User: A tyrosine on one of the target's helices lies among acidic side chains, where a nanobody's CDR1 and CDR2 both reach it. The target is the Loader and inhibitor of G40P protein.

Target sequence: MDSTEIISQLIQRRKDLHPDDPAIQEIWNEMVEVLKDNEEKTISLFNSSSKEELYWLSEIFEDLSFEFQSKKLIDCLLELQEKSPDIDMEDDILYAKESMNNDQ

Starting nanobody: QWQLVESGGGLVQAGGSLRLSCTASGFTSSSKYMGWYRQTAGNEREWVAFIDSLFGTYYADSVKGRFTISRDNAKNTVYLQMNSLKPEDTAVYYCATKTASPSGSYSWGQGTPVTVSS

The predicted pose of the binder on its target:
């Protein structure tokens, strides 16, 4: 099963849970593990994602920014926000920017 | 930071209905989740219902079928229609918003008391 299909299944599991469900952290960890080793594939996935998929994926933007330490990822997220400003990604993108080291 | 104002609580007989509302202000964007918790004396807050900004709804088993949550994004307002109320629904009801990232946090209202008499 490729990473796109795995992420789609994880989104389905995520959207069925209420916001206090402790299983959410496990789903977040699985998503990050699938994506963290390939930034270009991650960016490609985000750019091909629907608004509904981005709504759920925004929850791991912070963790991926921490893993990648990449301005390229941040630029991708900012472009996604301009294209889809109505799906509540603003705080998650701020957290992703704050996860970057200031020394670079 | 969100400022949340609840209304609609009160005293009602078992079998009756109440409608709670909560208006959020202080942010320029909507929160990912808005919803309701409740708390009885000596117990932890328990979730009651949530609605996401895509209008997906989530209910605790104890209220499913009796309570209905809805959202008006233009007014930043969430509503909880509570029907067929039981004495065990007696609690302080708190409006809440949540961002959904690990660094996100809850914002809470002051609470609105609901008493259901038998």
């Amino acid at each position: 099963m490729d990473s796109t299909e795995i992420i789609s299944q994880l989104i389905q599991r995520r959207k069925d849970l209420h916001p206090d469900d402790p299983a959410i952290q496990e789903i977040w960890n699985e998503m990050v593990e699938v994506l963290k080793d390939n930034e270009e594939k991650t960016i490609s996935l985000f750019n091909s994602s629907s608004k509904e998929e981005l709504y759920w994926l925004s929850e791991i933007f912070e963790d991926l920014s921490f893993e990648f330490q990449s301005k390229k990822l941040i630029d991708c997220l900012l472009e996604l926000q301009e294209k889809s400003p109505d799906i509540d990604m603003e705080d998650d993108i701020l957290y992703a920017k704050e996860s970057m080291n200031n020394d670079q | 930071q969100w400022q949340l104002v609840e209304s609609g609580g009160g005293l009602v007989q078992a079998g009756g209905s109440l409608r709670l509302s909560c208006t959020a202000s202080g942010f320029t964007s909507s929160s990912k989740y808005m919803g309701w918790y409740r708390q009885t004396a000596g117990n932890e807050r328990e979730w009651v219902a949530f609605i996401d900004s895509l209008f997906g709804t989530y209910y605790a088993d104890s209220v499913k079928g009796r309570f209905t949550i809805s959202r008006d994004n233009a007014k930043n307002t969430v509503y909880l229609q509570m029907n067929s109320l039981k004495p065990e629904d007696t609690a302080v009801y708190y409006c809440a918003t949540k961002t959904a990232s690990p660094s996100g946090s809850y914002s809470w209202g002051q609470g609105t008391p609901v008493t259901v008499s038998s």

How should I read the variants of this design?

Expert: Every structure and binding outcome here is a computer prediction, based on how a model rates the interface, and none is measured. Each variant is compared with the baseline, the best design so far. Numbering runs sequentially along each chain, with no antibody scheme, which makes that tyrosine Y55.

User: In the binder's CDR2, F50 rests against the target's P19. What does F50Y do?

Expert: Predicted binding is reduced. The variant has no reliable modelled pose, so contacts cannot show why the added hydroxyl is unfavorable.

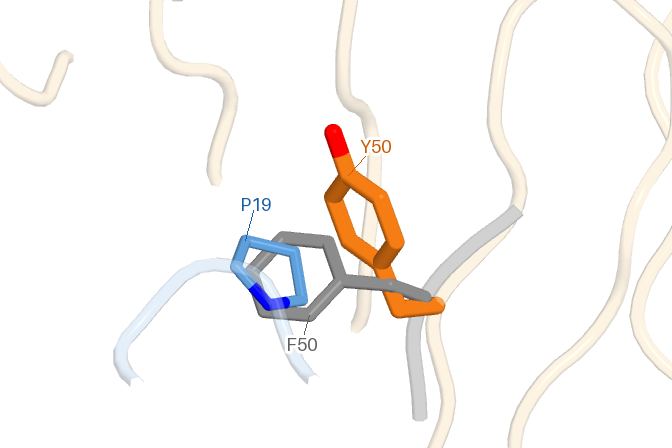
F50Y is shown near P19, with the old side chain in gray, the new one in orange and the target in blue. Throughout, dashed lines are the polar contacts of just the one model drawn; the description keeps to bonds found in a majority of the models.

User: S30 in CDR1 hydrogen-bonds to the target's D88. What about S30I?

Expert: It is predicted to impair binding. The pose is uncertain, but isoleucine has no hydroxyl to offer D88, and a hydrocarbon probably makes a poor neighbor for that carboxylate.

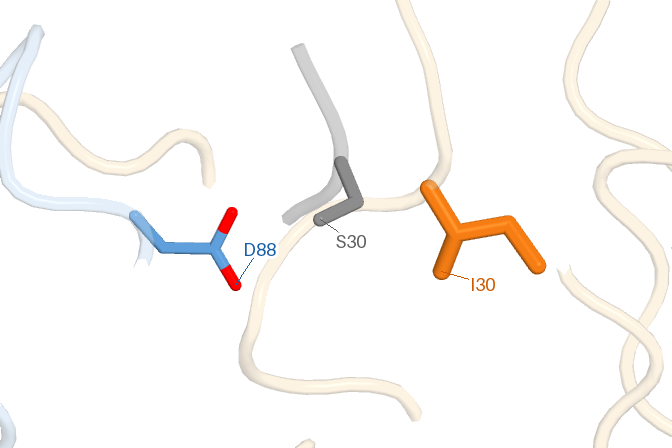
S30I is overlaid on the earlier design's pose, beside target residue D88.

User: L54 in CDR2 lies against the target's E52 and Y55. How does L54E fare?

Expert: This mutation is predicted to be harmful, and no dependable pose emerges. It plausibly trades a nonpolar contact with Y55 for repulsion from E52.

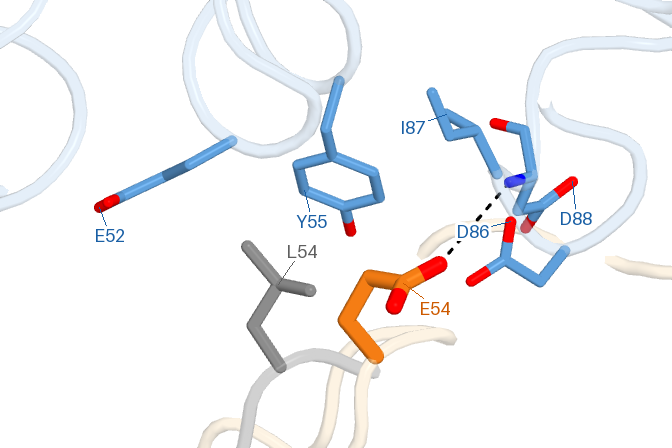
L54E appears with target residues E52, Y55 and D88.

User: A100 in CDR3 touches the target's E59. What happens with A100W?

Expert: Predicted binding is reduced. The complex cannot be placed with confidence, though the bulky indole may need more room than this position offers.

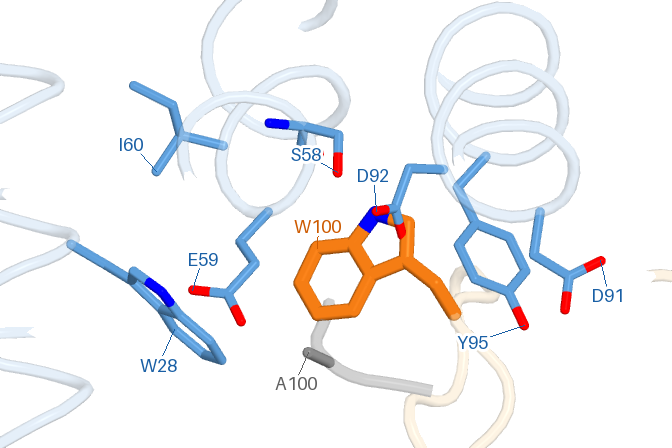
A100W is laid onto the earlier pose, among target residues W28, E59, D92 and Y95.

User: Further along CDR3, S103 hydrogen-bonds to the target's E62 through both backbone and side chain, and touches Y95. And S103Y?

Expert: The swap is predicted to impair binding. Its geometry is unresolved, but tyrosine carries its hydroxyl much farther from the backbone and probably cannot reproduce serine's close bonding to E62.

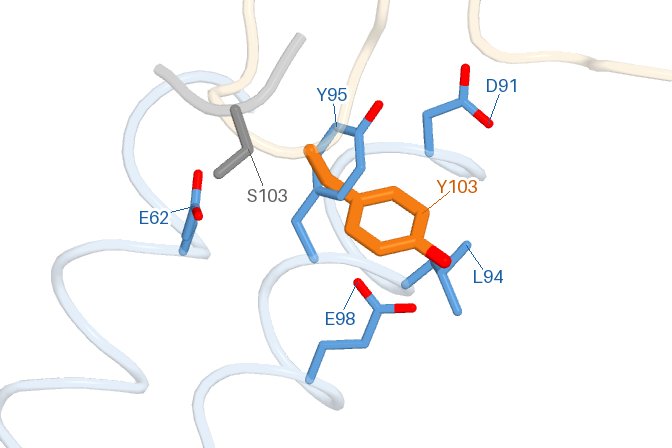
S103Y is superimposed on the earlier pose, with target residues E62 and Y95.

User: Back at the binder's A100, next to the target's E59, what does A100L give?

Expert: Predicted binding is essentially unchanged, so the starting design remains the baseline. Leucine contacts the target's P19 and W28 in place of E59, and the binder's K98 gains a salt bridge to D20. The position seems to tolerate moderate nonpolar bulk without profiting from it.

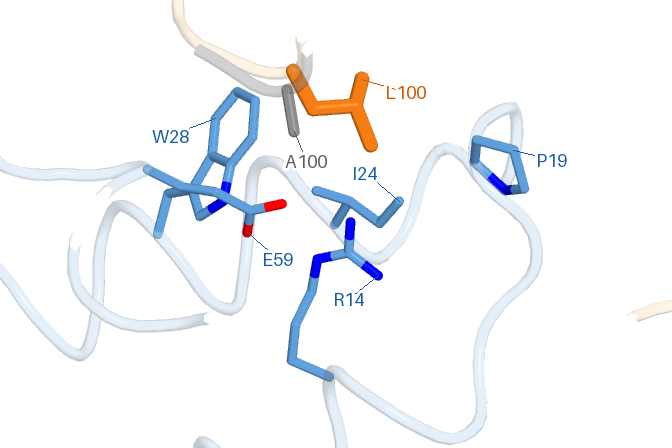
A100L is shown with target residues P19, W28 and E59.

User: Y33 in CDR1 hydrogen-bonds to the target's R14 and sits against P19 and W56. What is the effect of Y33F?

Expert: Predicted binding is greatly improved, and this variant becomes the baseline. Phenylalanine keeps the P19 and W56 contacts and gives up the bond to R14. The contacts alone do not explain the gain. One possibility is that stripping water from the hydroxyl costs more than its hydrogen bond repays, so a plain ring suits this nonpolar patch better.

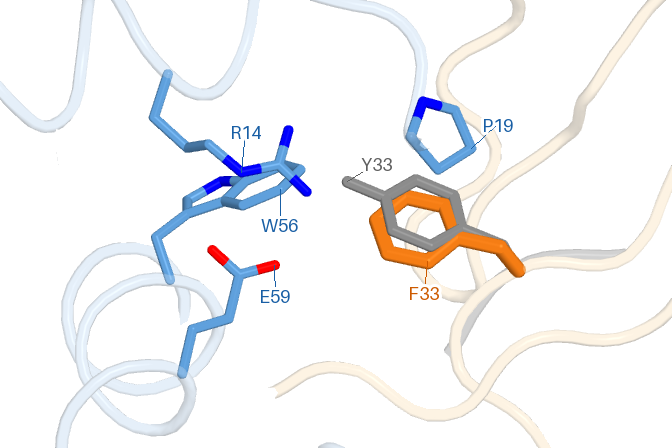
Y33F is shown among target residues R14, P19, W56 and E59.

User: With F33 in place, the binder's F50 still meets the target's P19. How does F50Y do now?

Expert: Again it is predicted to be harmful. Tyrosine keeps the P19 contact but makes no hydrogen bond to the target, suggesting that its hydroxyl adds polarity with no return.

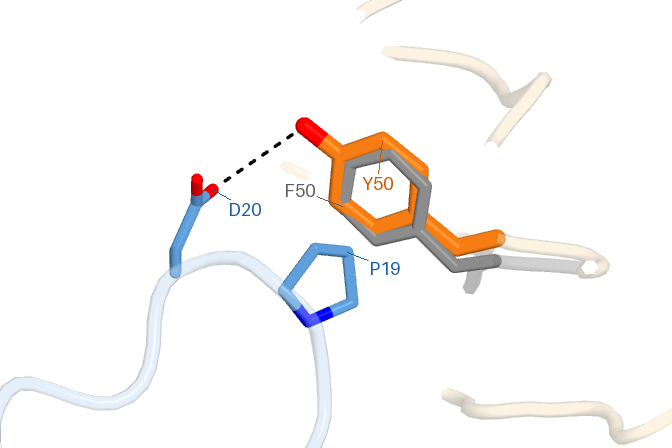
F50Y appears beside target residues P19 and D20.

User: K32 in CDR1 forms a salt bridge with the target's D92, hydrogen-bonds to Y55 and S58, and lies along Y55 and D88. What about K32T?

Expert: Predicted binding is sharply reduced, with no trustworthy pose. Threonine is short and neutral, so it presumably cannot reach S58 or balance the charge of D92.

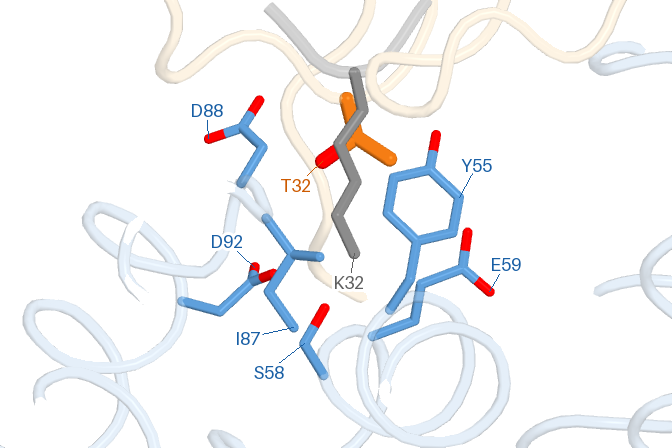
K32T is shown with target residues Y55, S58, D88 and D92.

User: What does L54N do to the binder leucine that touches the target's E52 and Y55?

Expert: It is predicted to impair binding severely. Asparagine still meets Y55 but loses E52, while the binder's Y106 gains packing against D20. Together with L54E, this suggests that the position needs leucine's nonpolar surface.

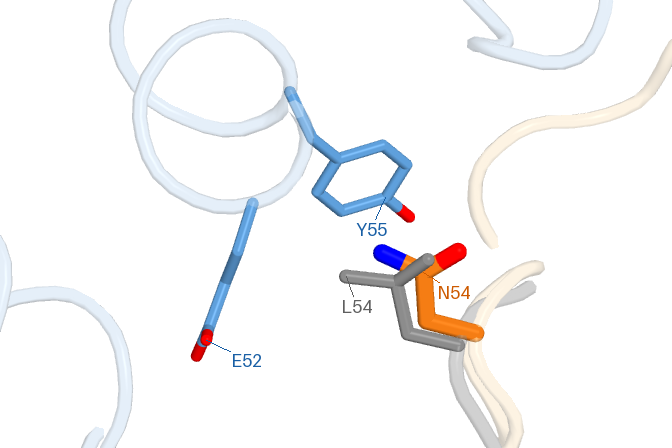
L54N appears next to target residues E52 and Y55.

User: Y58 in CDR2 hydrogen-bonds to the backbone of the target's K15 and leans on L17 and H18. How does Y58M compare?

Expert: Predicted binding is reduced. Methionine retains the L17 and H18 contacts but loses the bond to K15. Elsewhere, the binder's S29 gains a hydrogen bond to D91, F50 meets H18 and Y106 packs against D20, yet these apparently do not make up for tyrosine's ring and hydroxyl.

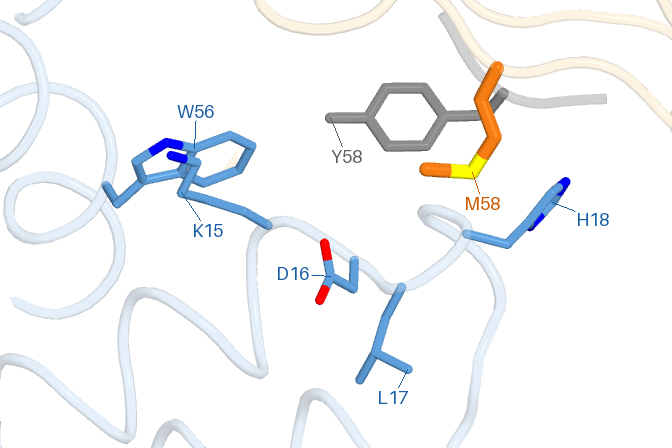
Y58M is shown with target residues K15, L17 and H18.

User: The binder's A100 still touches the target's E59. What happens with A100D?

Expert: The mutation is predicted to be harmful. Aspartate forms a salt bridge with the target's R14 and touches W28, and the binder's K98 gains a bond to the P19 backbone. However, the new carboxylate sits close to E59, and that repulsion probably outweighs the gains.

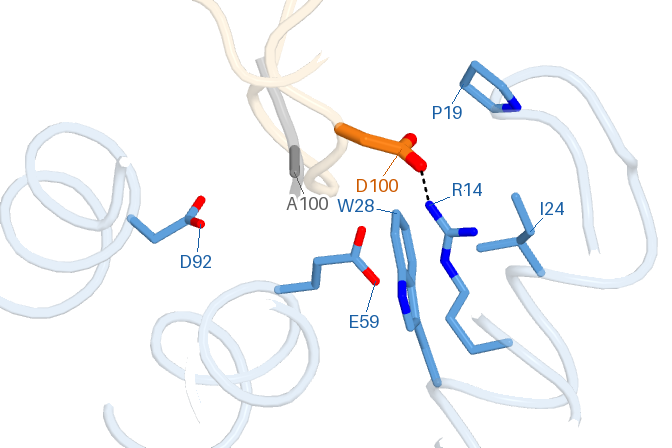
A100D appears among target residues R14, W28 and E59.

User: And K32N, at the binder lysine that engages the target's Y55, S58, D88 and D92?

Expert: Predicted binding is greatly reduced, and the pose is too uncertain to read. An amide can form hydrogen bonds, but like threonine it lacks lysine's reach and charge, which likely matter here.

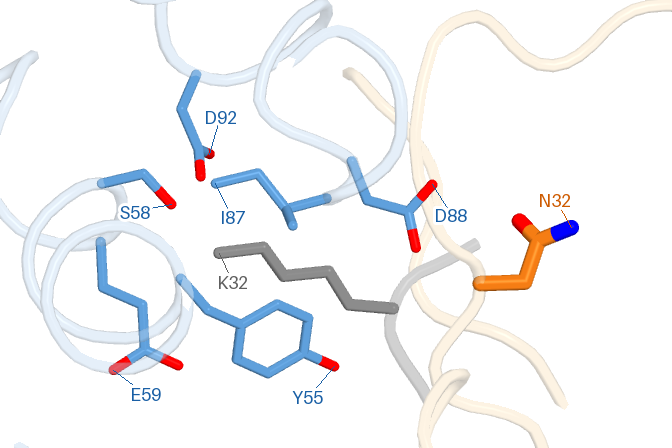
K32N is overlaid on the earlier pose, with target residues Y55, S58, D88 and D92.

User: T99 in CDR3 only grazes the target's D91 and Y95. What does T99N do?

Expert: It is predicted to improve binding, and it joins Y33F in the baseline. Asparagine rests against D91 and hydrogen-bonds to it, while the binder's Y58 and Y106 gain packing against D16 and D20, respectively. The amide extends farther than threonine's hydroxyl, which probably brings a donor within range of the carboxylate.

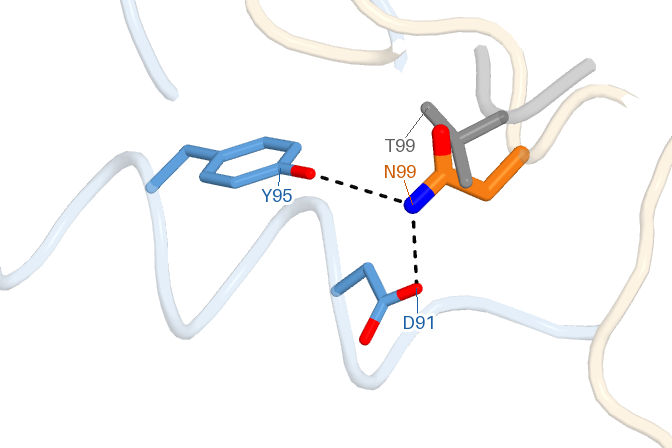
T99N is shown beside target residues D91 and Y95.

User: The binder's Y58 now lies against the target's D16, L17 and H18, still bonded to the K15 backbone. What about Y58D?

Expert: This is predicted to be very harmful, and no reliable pose results. Aspartate probably loses the packing that methionine partly preserves, while bringing a negative charge near D16.

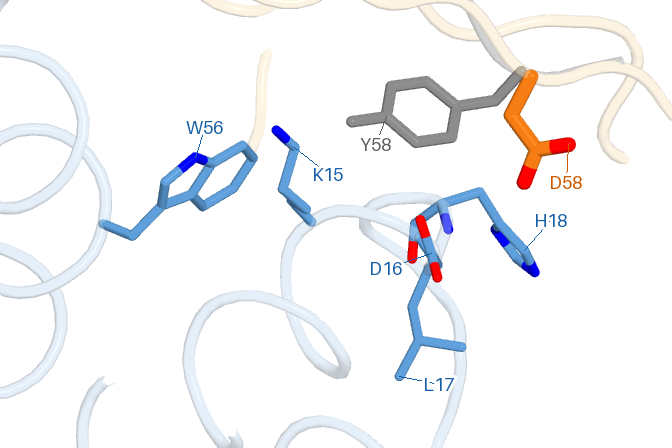
Y58D is laid onto the earlier pose, alongside target residues K15, D16, L17 and H18.

User: P102 in CDR3 rests on the target's W28. How does P102R fare?

Expert: Predicted binding is improved, so the mutation is carried into the baseline. Arginine keeps the W28 contact, hydrogen-bonds to Q25 and N29, and forms a salt bridge with D63. Its backbone also bonds to E62, plausibly through the NH that proline lacks.

Elsewhere, the binder's K32 exchanges its bond to the Y55 backbone for one to the D88 backbone and stops packing against D88, while S101 loses contact with Y95. The long, positive side chain seems to suit this acidic, polar surface well enough to cover those losses.

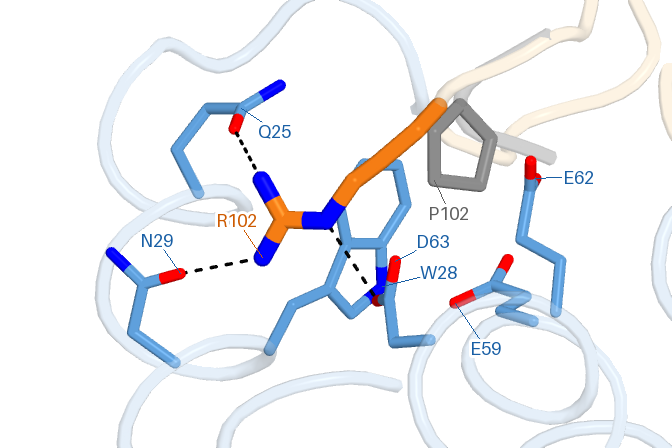
P102R appears with target residues Q25, W28, N29, E62 and D63.

User: The binder's K32 now bonds to the target's S58 and the D88 backbone, pairs with D92, and holds Y55 through packing and its own backbone. What does K32P give?

Expert: It is predicted to impair binding. Proline keeps the backbone bond to Y55 and touches Y55 and D88, but lysine's side-chain bonds and salt bridge disappear. The binder's N99 also switches from D91 to D92. As with threonine and asparagine, the missing charged tip is the likely cost.

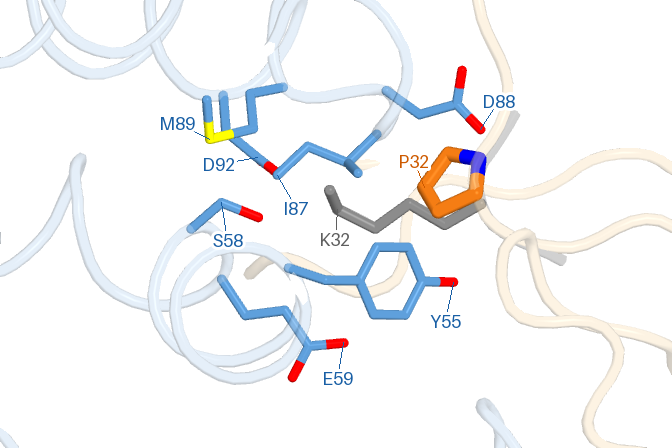
K32P is shown among target residues Y55, S58, D88 and D92.

User: K98 in CDR3 touches the target's P19. What is the result of K98D?

Expert: Predicted binding is strongly reduced. Aspartate makes no stable target contact. The binder also loses the Y58 bond to K15, the N99 bond to D91 and S30's packing against D88. Reversing a charge near the target's D20 may unsettle the wider interface.

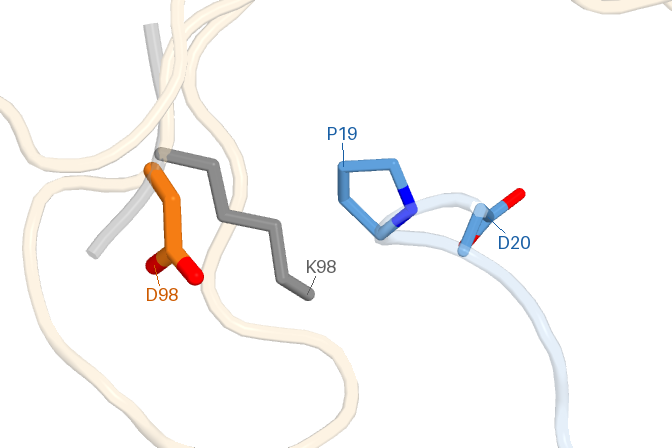
K98D appears with target residues P19 and D20.

User: S53 in CDR2 hydrogen-bonds to the target's D88, touches Y55 and bonds to it through the backbone. And S53N?

Expert: It is predicted to be harmful. Asparagine keeps the same interactions, while the binder's K32 shifts its bond from the D88 backbone back to that of Y55 and regains packing against D88. These contacts offer no clear explanation.

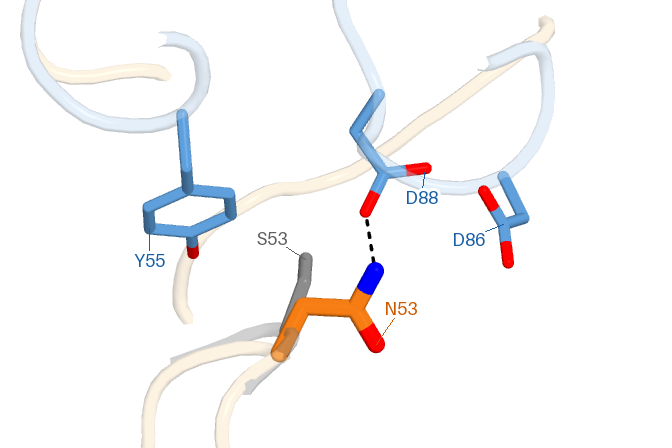
S53N is shown near target residues Y55, D86 and D88.

User: Which design is best overall?

Expert: It is the one carrying Y33F, T99N and P102R. Its predicted binding is greatly improved over the start, and its interface is modelled with confidence.

Final nanobody: QWQLVESGGGLVQAGGSLRLSCTASGFTSSSKFMGWYRQTAGNEREWVAFIDSLFGTYYADSVKGRFTISRDNAKNTVYLQMNSLKPEDTAVYYCATKNASRSGSYSWGQGTPVTVSS

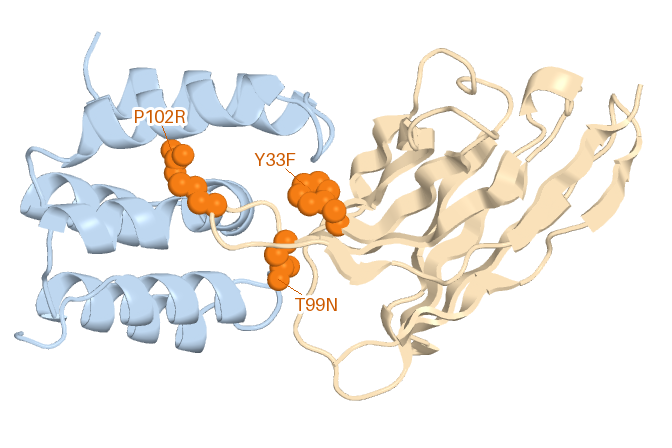
The final complex shows the target in pale blue and the binder in pale orange, with side chains that differ from the start as orange spheres.

User: What does this target want from a binder?

Expert: Around the target's H18, P19 and W56, the predictions favor aromatic binder residues: phenylalanine at 33 and 50, and tyrosine at 58, where it can bond to the K15 backbone. Beside the target's Y55, they favor a nonpolar leucine at 54 and a small serine at 53. The binder's Y37 and Y106 bond to D20, though no variant tests them.

Across the acidic surface, they favor hydrogen-bond donors and long, positive side chains. The binder's K32 pairs with D92 and R102 with D63, while S30, N99 and S103 bond to D88, D91 and E62, respectively. Lysine is also preferred over aspartate at 98, and position 100 accepts alanine or leucine.

The predictions argue against acidic residues at binder positions 54, 58, 98 and 100, ring hydroxyls at 33 and 50, large aromatics at 100 and 103, and shorter, neutral replacements for K32.